# Editing a minibinder against D-ribose pyranase

The target is D-ribose pyranase from Paenibacillaceae.

Target sequence: MKKMGIINSEIAKVIAAMGHTDTLVIVDSGYPIPPNVHRIDLSLRSGFPSILDVLQEVEKELAVEKLTCAAESAHYCSSLIEEAVAMFPGASSESVPHAEFKDRARFAAAIIRTGECTAYSNIILQAGVTFPL

Starting binder: HHHHGDSEEDRELYEKVEEYARRRFRPNFTPEVYERLINIFEFGLRQLREEPDTPEIRREIRAFELRIELLEEYRERRRRRDERHGHHHHHHH

The predicted pose of the binder on its target:
Amino acid sequence: MKKMGIINSEIAKVIAAMGHTDTLVIVDSGYPIPPNVHRIDLSLRSGFPSILDVLQEVEKELAVEKLTCAAESAHYCSSLIEEAVAMFPGASSESVPHAEFKDRARFAAAIIRTGECTAYSNIILQAGVTFPL
Amino acid sequence: HHHHGDSEEDRELYEKVEEYARRRFRPNFTPEVYERLINIFEFGLRQLREEPDTPEIRREIRAFELRIELLEEYRERRRRRDERHGHHHHHHH
């Protein structure tokens, strides 16, 4: 039995396989996930797990160099975005229009669906490396 | 920037935004984190200014403007505090 870290086998496999610049997207429960992207559905009930619940576990195991949110996130879920940005202090951050966010998410290694009920709370994490370049 | 015609509503909004931003004066809210947040909110503000001019949109613009001002102030307070408490100026830290 795995002693620590993420025990969800699909998430653990995706993180272990991600290379530099690959992306992992964590989305609210209403986000329209494209059928051709690897969907990992963690939603259990409304509000659980939250985006921040999942980000906290991913931060422990994925080297993240960039965090991307939609421009609308600052309007609809500023508190969530602030906590997410602070969770990855070594990463860069950017925001893009929601349409561009969705275009980028089509190329993710996986999209994790949460139970989050806050609109526009979606986050793209871009993998960094654990060694100097 | 001065908000038009509603100084009582502006004061209430400022107090709410200030209380919220004060909770962000924590160890993991470094000057770099504040800078990244300011950039995110500045982009959001530019997008919001392209929306139709309604009372709701004007209120949200005011909230963004006040939030950015407070984040800038807290970034500077954090930088000064770090310098006083022996937090090194070198980027190697």
């Amino acid at each position: 039995m795995k002693k620590m870290g993420i025990i969800n086998s699909e998430i653990a496999k995706v993180i272990a396989a991600m290379g530099h610049t690959d992306t992992l997207v964590i989305v609210d429960s209403g986000y329209p996930i494209p059928p051709n992207v690897h969907r990992i559905d963690l939603s259990l009930r409304s509000g659980f797990p939250s985006i921040l619940d999942v980000l906290q576990e991913v931060e422990k195991e994925l080297a993240v160099e960039k965090l991307t949110c939609a421009a609308e996130s600052a309007h609809y879920c500023s508190s969530l975005i602030e906590e997410a940005v602070a969770m990855f202090p070594g990463a860069s951050s950017e925001s893009v229009p929601h349409a561009e966010f969705k275009d980028r998410a089509r190329f993710a290694a996986a999209i994790i669906r949460t139970g989050e009920c806050t609109a526009y709370s979606n986050i793209i994490l871009q993998a960094g490396v654990t060694f100097p370049l | 920037h001065h908000h038009h015609g509603d100084s009582e509503e502006d004061r209430e909004l400022y107090e709410k935004v200030e209380e919220y931003a004060r909770r962000r004066f924590r160890p993991n809210f470094t000057p770099e984190v504040y800078e990244r947040l300011i950039n995110i909110f500045e982009f959001g503000l530019r997008q919001l200014r392209e929306e139709p001019d309604t009372p709701e949109i004007r209120r949200e613009i005011r909230a963004f403007e006040l939030r950015i001002e407070l984040l800038e102030e807290y970034r500077e307070r954090r930088r000064r505090r770090d310098e006083r408490h022996g937090h090194h100026h070198h980027h190697h830290h």

Every structure and binding outcome here is predicted, and none has been measured.

## Helix 2 and its neighbours

Step 1 makes three edits to the starting binder: Y20→F, R36→Q and F43→Y. Y20, on helix 1, hydrogen-bonds to the target's S79 and E82. On helix 2, R36 bonds to the target's S93 and the backbone of V85, F88, P89 and A91, while F43 lies against its A71, S95, V96 and P97. With these edits, predicted binding weakens, and the start remains the reference. The variant has no reliable placement on the target. Losing the tyrosine hydroxyl, losing arginine's reach or adding a hydroxyl at a largely nonpolar patch could each be responsible.

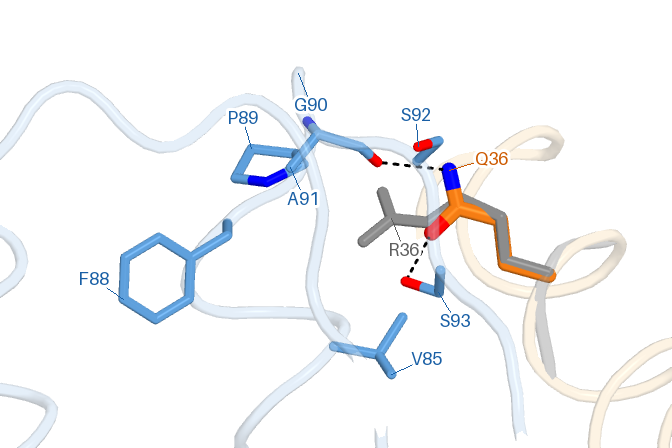
R36→Q near the target's V85 and F88 to S93, with the old side chain gray, the new one orange and target residues blue. Throughout, dashed lines are the polar contacts of just the one model drawn; the text follows the consensus of the predictions, so the two can differ.

Step 2 combines R36→N, F64→L and R77→E. R36 holds the target backbone around P89, F64 on helix 3 touches the target's A74 and H75, and the binder's R77 has no steady contact. Against the target, these edits make for a far better predicted binder, which becomes the reference. N36 keeps a hydrogen bond to the target's A91 backbone and rests on S93, L64 touches only A74, and E77 stays clear. The binder's L37 and F41 now reach the target's I81, and I40 reaches E94, although Y20, R26 and F29 give up some contacts. Smaller side chains may let helix 2 seat more snugly, but no single edit can take the credit.

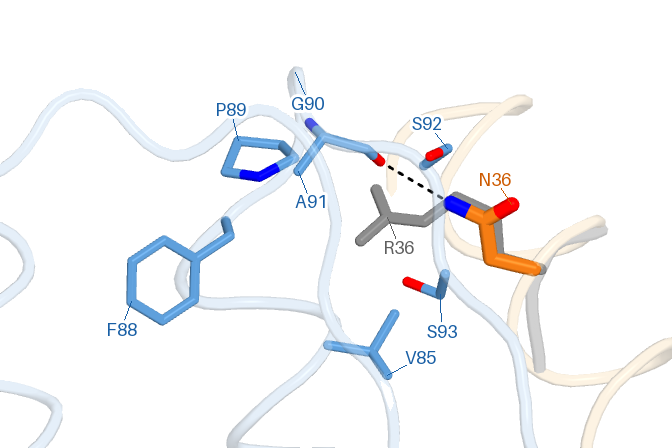
R36→N beside the target's V85, P89, A91 and S93.

Step 3 tries V33→W on helix 2, where the valine meets the target's A86 and P89. The predicted consequence is weakened binding, and the edit is dropped. W33 covers the target's E82, V85 and A86 and bonds to the E82 backbone. However, the binder's N36 loses its bond to A91, and L37 and F41 leave I81. The large ring probably props the helix away from its best seat.

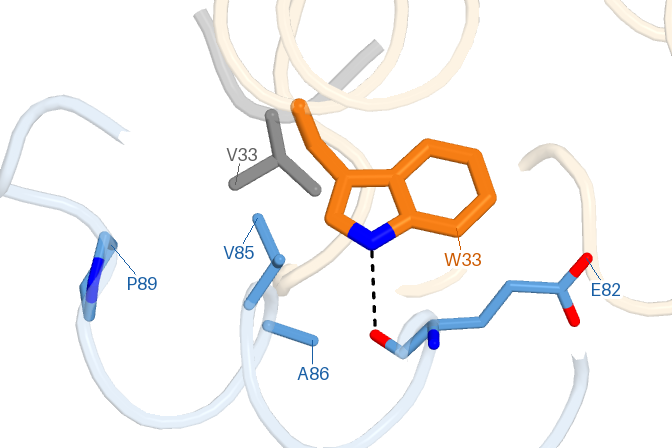
V33→W among the target's E82, V85, A86 and P89.

Step 4 is I40→L. The isoleucine, midway along helix 2, nestles among the target's C69, I81, E94 and S95. After this edit, the binder is predicted to bind far more loosely, so I40 stays. No dependable complex emerges. Leucine is the same size but branches one carbon farther from the backbone, which suggests that this pocket selects for shape as well as hydrophobicity.

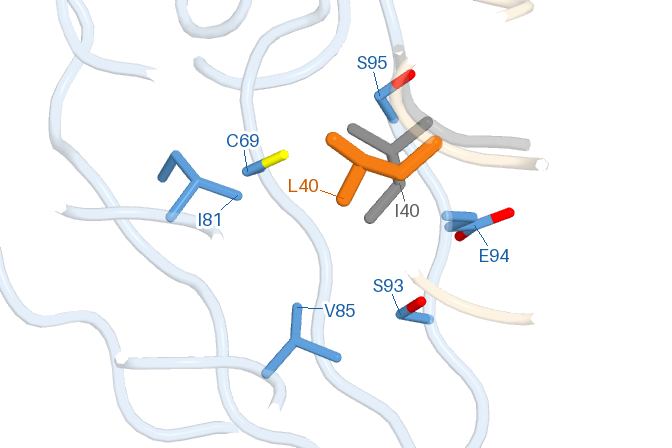
I40→L with the target's C69, I81, E94 and S95.

Step 5 changes the next residue, F41→L, whose ring lies across the target's A74, S78, I81 and E82. With F41→L, predicted binding weakens sharply, and the reference stands. The binder's position becomes uncertain. Leucine is still nonpolar, but probably cannot replace the broad, flat face that phenylalanine presents to the target's helices.

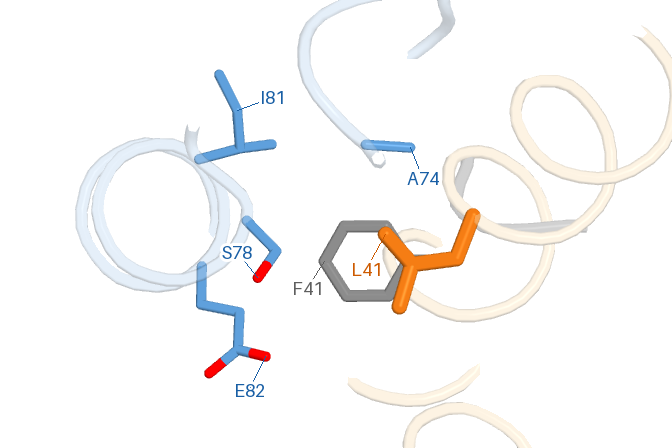
F41→L facing the target's A74, S78, I81 and E82.

Step 6 brings together Y20→W, F29→M and I40→T. In the reference, Y20 touches the target's S79, the loop residue F29 touches its A86, and I40 fills the pocket by its C69 and I81. Against the target, the trio makes for a much worse predicted binder and is discarded. No trustworthy pose is found. Threonine branches like isoleucine but is shorter and brings a hydroxyl to a greasy spot. That is a plausible cause, though the other edits may contribute.

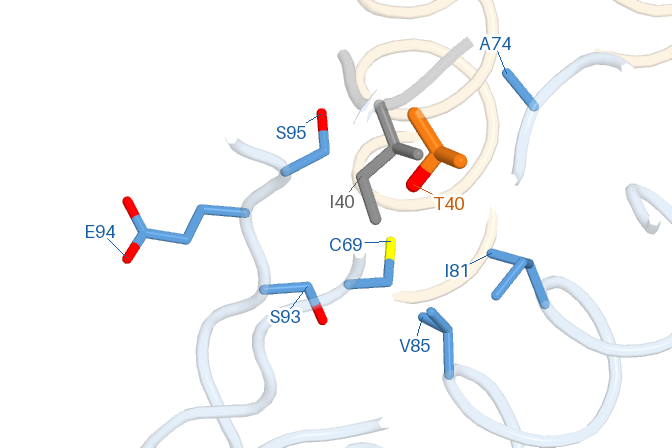
I40→T near the target's C69, I81 and S95, with the variant laid onto the earlier design's pose.

Step 7 applies N36→R, L37→I and F41→R, all on helix 2. N36 bonds to the target's A91 backbone, L37 touches its I81, E82 and V85, and F41 spans its A74, S78, I81 and E82. The computed consequence is weakened binding, and none of the edits is kept. R36 bonds to the target's S93 and the backbone of P89 and A91. R41 forms a salt bridge with E82 and bonds to the backbone of A74, H75 and S78. Yet neither I37 nor R41 touches I81, and the binder's I40, L48 and R67 lose contacts too. The new polar bonds apparently fail to repay the lost packing, although the edits cannot be judged separately.

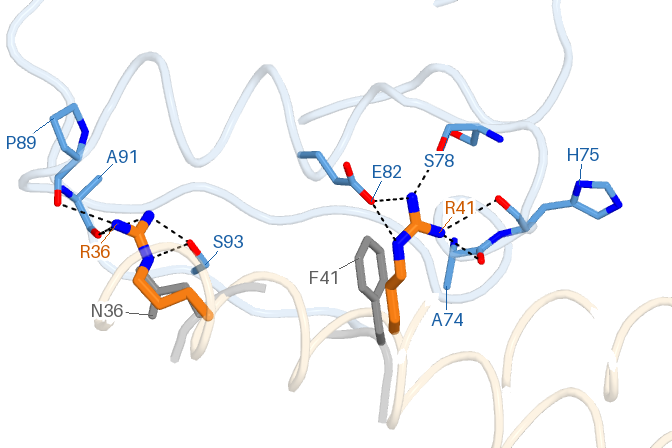
F41→R and N36→R with the target's A74, H75, S78, E82, P89, A91 and S93.

Step 8 groups I40→Q, F41→V and L64→I. I40 and F41 share the target's I81, and L64 leans on its A74. After these edits, the binder is expected to bind much more loosely, leaving the reference unchanged. The model cannot place it with confidence. Making position 40 polar while shrinking position 41 probably removes much of the nonpolar centre, and the effect of I64 cannot be separated out.

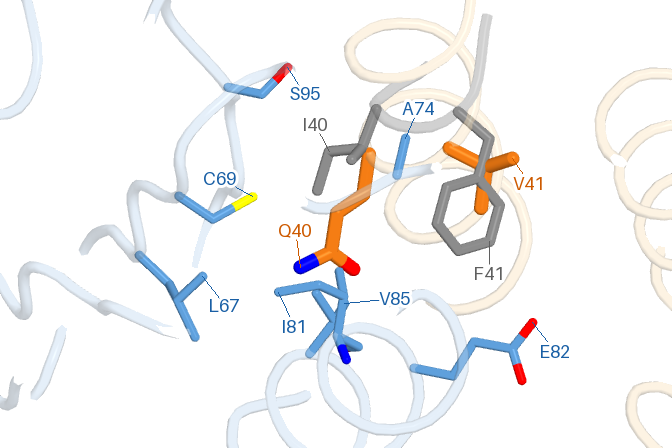
I40→Q and F41→V near the target's C69, A74, I81 and E82, with the variant laid onto the earlier design's pose.

Step 9 puts I40→F into the pocket formed by the target's C69, I81, E94 and S95. With I40→F, modelled binding weakens greatly, and the edit is set aside. Again there is no credible pose. A rigid aromatic ring is probably too bulky for a space that isoleucine fits.

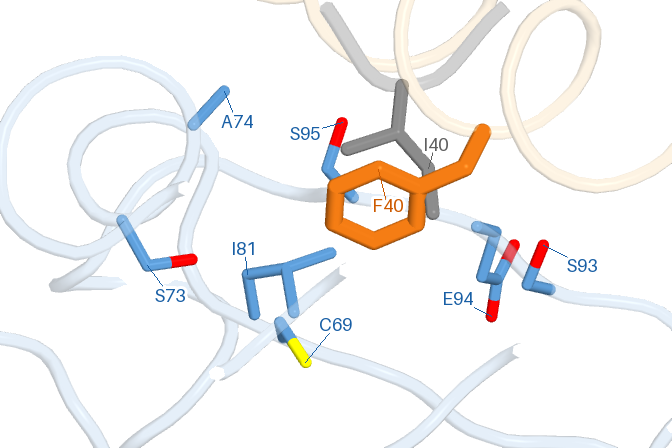
I40→F among the target's C69, A74, I81 and S95.

## The ends of helix 2

Step 10 makes E32→I near the start of the helix, where the glutamate only grazes the target's P89 and G90. Against the target, this makes for an essentially unchanged predicted binder, and E32 is retained. I32 merely brushes the target's P89, so it probably buries too little surface to matter.

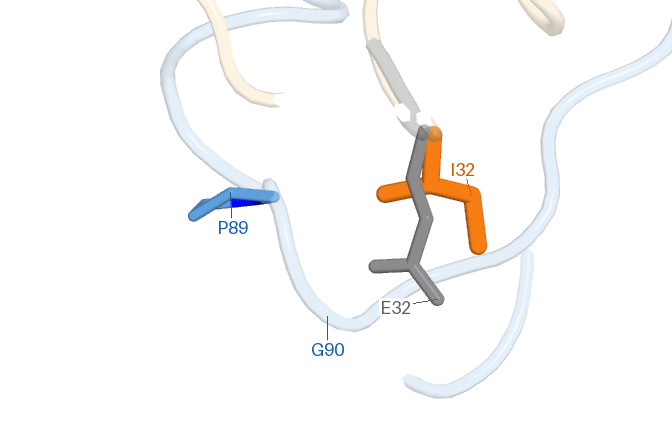
E32→I next to the target's P89 and G90.

Step 11 makes Q47→E toward the other end, where the glutamine has slight contact with the target's A71 and P97. The expected consequence is preserved binding, and the reference keeps Q47. E47 rests against the target's A71. The two side chains are similar in shape, and this rim position seems exposed enough to tolerate a charge.

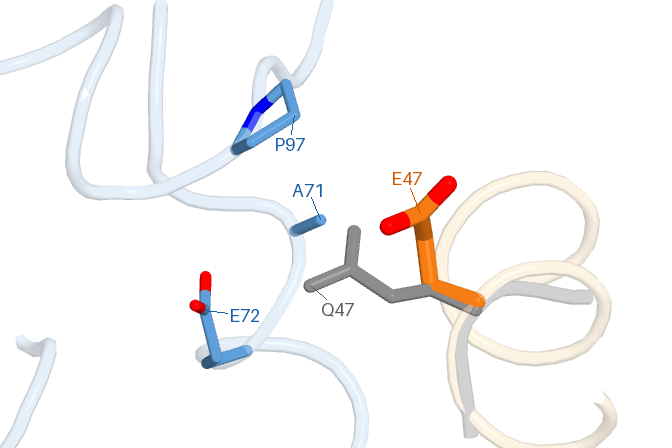
Q47→E near the target's A71, E72 and P97.

## The patch around the target's I81

Step 12 is I40→V, which trims one carbon from the side chain contacting the target's C69, I81, E94 and S95. After I40→V, the binder is predicted to bind more loosely, and isoleucine stays. V40 touches the target's S93 and E94 but no longer C69, I81 or S95. The binder's N36 picks up S92, while L37 leaves I81. The loss is milder than with leucine or phenylalanine, suggesting that branching next to the backbone preserves the pose while the extra carbon is needed to fill the pocket.

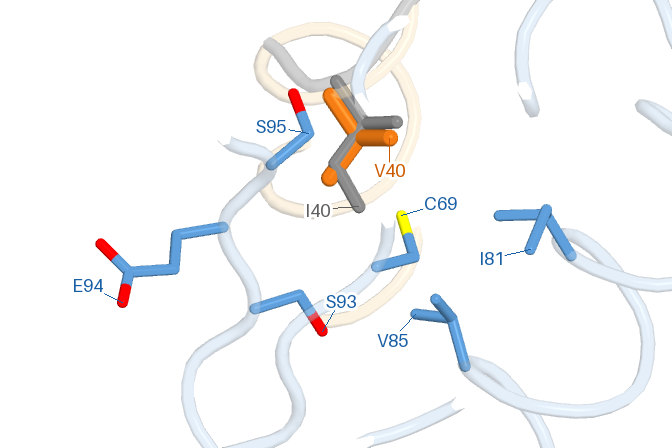
I40→V with the target's C69, I81, S93, E94 and S95.

Step 13 tests I40→Q alone, replacing the same contacts with the target's C69, I81, E94 and S95. With I40→Q, predicted binding weakens severely, and the edit is rejected. The binder adopts a different pose, in which Q40 hydrogen-bonds to the target's T21 backbone and, through its own backbone, to Q126. An amide is probably costly to bury in the original pocket, and this edit alone could account for the outcome of step 8.

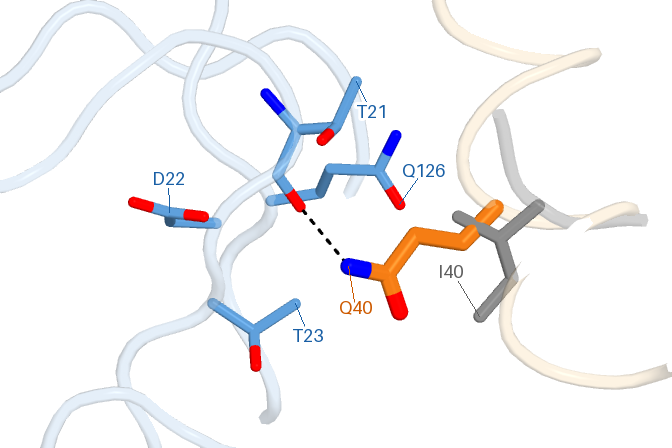
I40→Q near the target's T21, D22, T23 and Q126, with the old binder laid onto the new pose.

Step 14 tries L37→V, one turn before I40, where the leucine touches the target's I81, E82 and V85. Against the target, L37→V makes for a better predicted binder, and it becomes the reference. V37 keeps the target's E82 and V85 and lets go of I81. The contacts do not explain the gain. A smaller side chain may ease crowding beside the binder's I40 and F41.

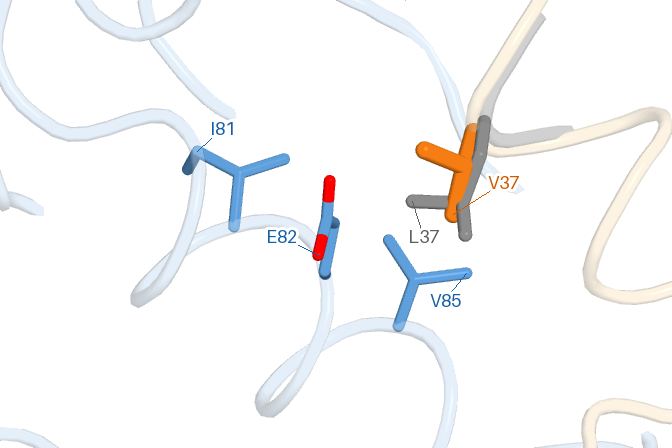
L37→V against the target's I81, E82 and V85.

## The flanks of the interface

Step 15 makes L64→Q on helix 3, where the leucine sits on the target's A74. The predicted consequence is weakened binding, so L64 remains. Q64 hydrogen-bonds to the target's A74 backbone in place of packing there, and the binder's R67 loses its salt bridge to the target's E82. A bond that water could also supply is probably a poor trade for those interactions.

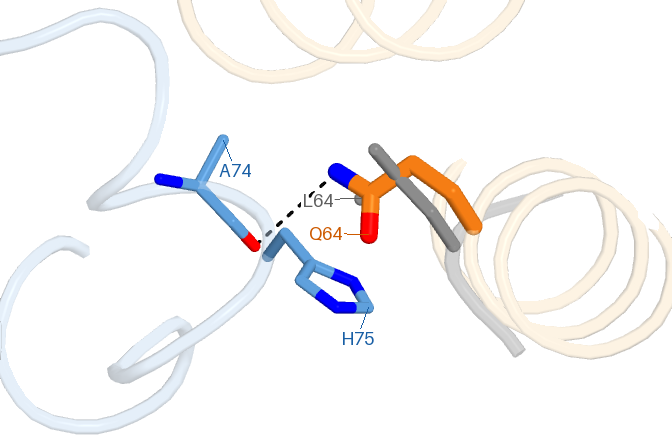
L64→Q beside the target's A74 and H75.

Step 16 is R24→I on helix 1. The arginine began with salt bridges to the target's E82 and E83, but has no steady contact in the current reference. After R24→I, the binder is predicted to bind tighter, and this design is the new reference. I24 packs against the target's E82. The binder's Y20 regains its packing and hydrogen bond there, and R23 bonds to the target's S79, while R67 loses a bond to S78. Replacing a long, flexible side chain with a compact nonpolar one seems to help helix 1 settle onto the target.

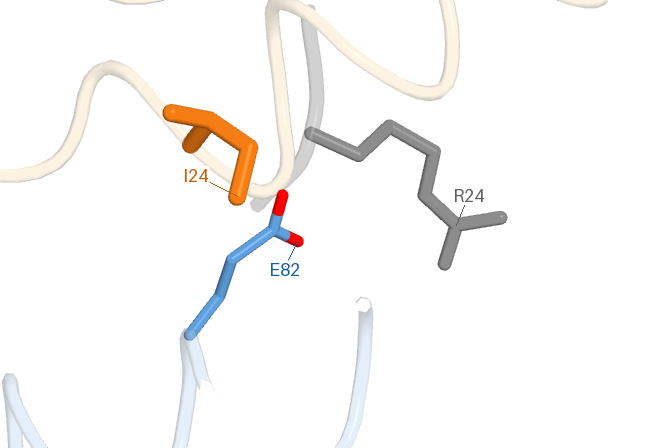
R24→I at the target's E82, with the old binder laid onto the new pose.

Step 17 reverses a charge with E32→R, at a position that now makes no lasting target contact. With E32→R, predicted binding holds about steady, and the edit is not carried forward. R32 reaches the backbone of the target's G90, but a hydrogen bond at this exposed edge probably adds little.

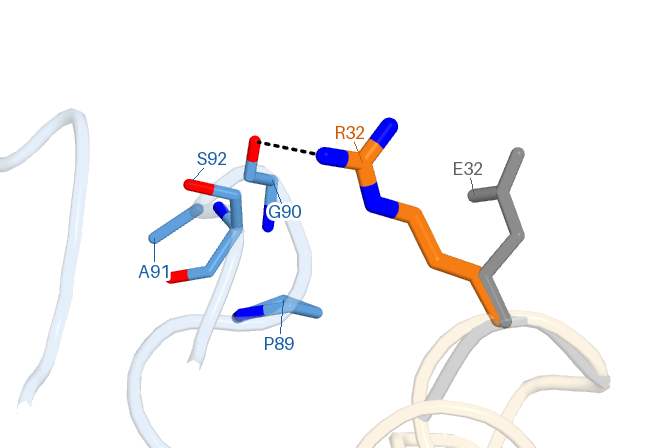
E32→R near the target's P89, G90, A91 and S92.

## What the target wants

The best design is the one from step 16, carrying R24→I, R36→N, L37→V, F64→L and R77→E. It is predicted to bind far better than the start, and its interface is modelled with confidence.

Final binder: HHHHGDSEEDRELYEKVEEYARRIFRPNFTPEVYENVINIFEFGLRQLREEPDTPEIRREIRALELRIELLEEYREERRRRDERHGHHHHHHH

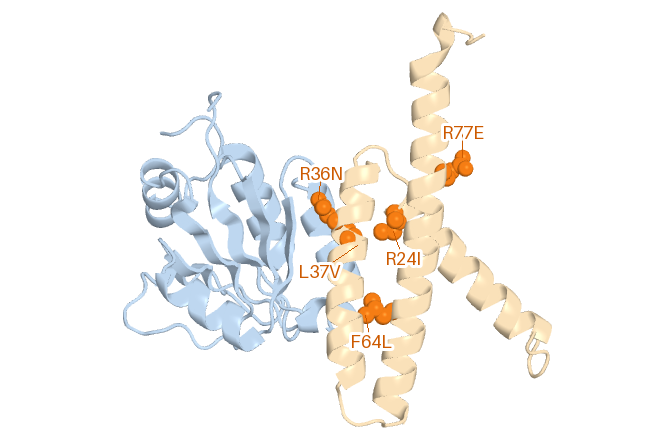
The whole final complex, with the target pale blue, the binder pale orange and the side chains that differ from the start as orange spheres.

The predictions favor a closely fitted nonpolar centre on binder helix 2. Position 40 wants isoleucine against the target's C69, I81, E94 and S95, and every replacement tried fares worse. Position 41 favors phenylalanine across the target's A74, S78, I81 and E82. Beside them, valine is preferred to tryptophan at 33 and to leucine at 37. The binder's F43 covers the target's A71 and S95 to P97, and N36 holds its A91 backbone, though neither position is tested alone.

On the flanks, the predictions favor isoleucine over arginine at binder position 24 and leucine over glutamine at 64. The target's E82 is a hub: the binder packs around it while Y20 supplies a hydrogen bond and R67 a salt bridge. The binder's R23 and R26 add polar links to the target's S79 and E83. Binder positions 32 and 47 tolerate the changes tried and gain nothing from them.

The changes to avoid are extra bulk at 33, any departure in size, branching or polarity at 40, and loss of the ring at 41. In these models, new hydrogen bonds do not make up for disturbed packing.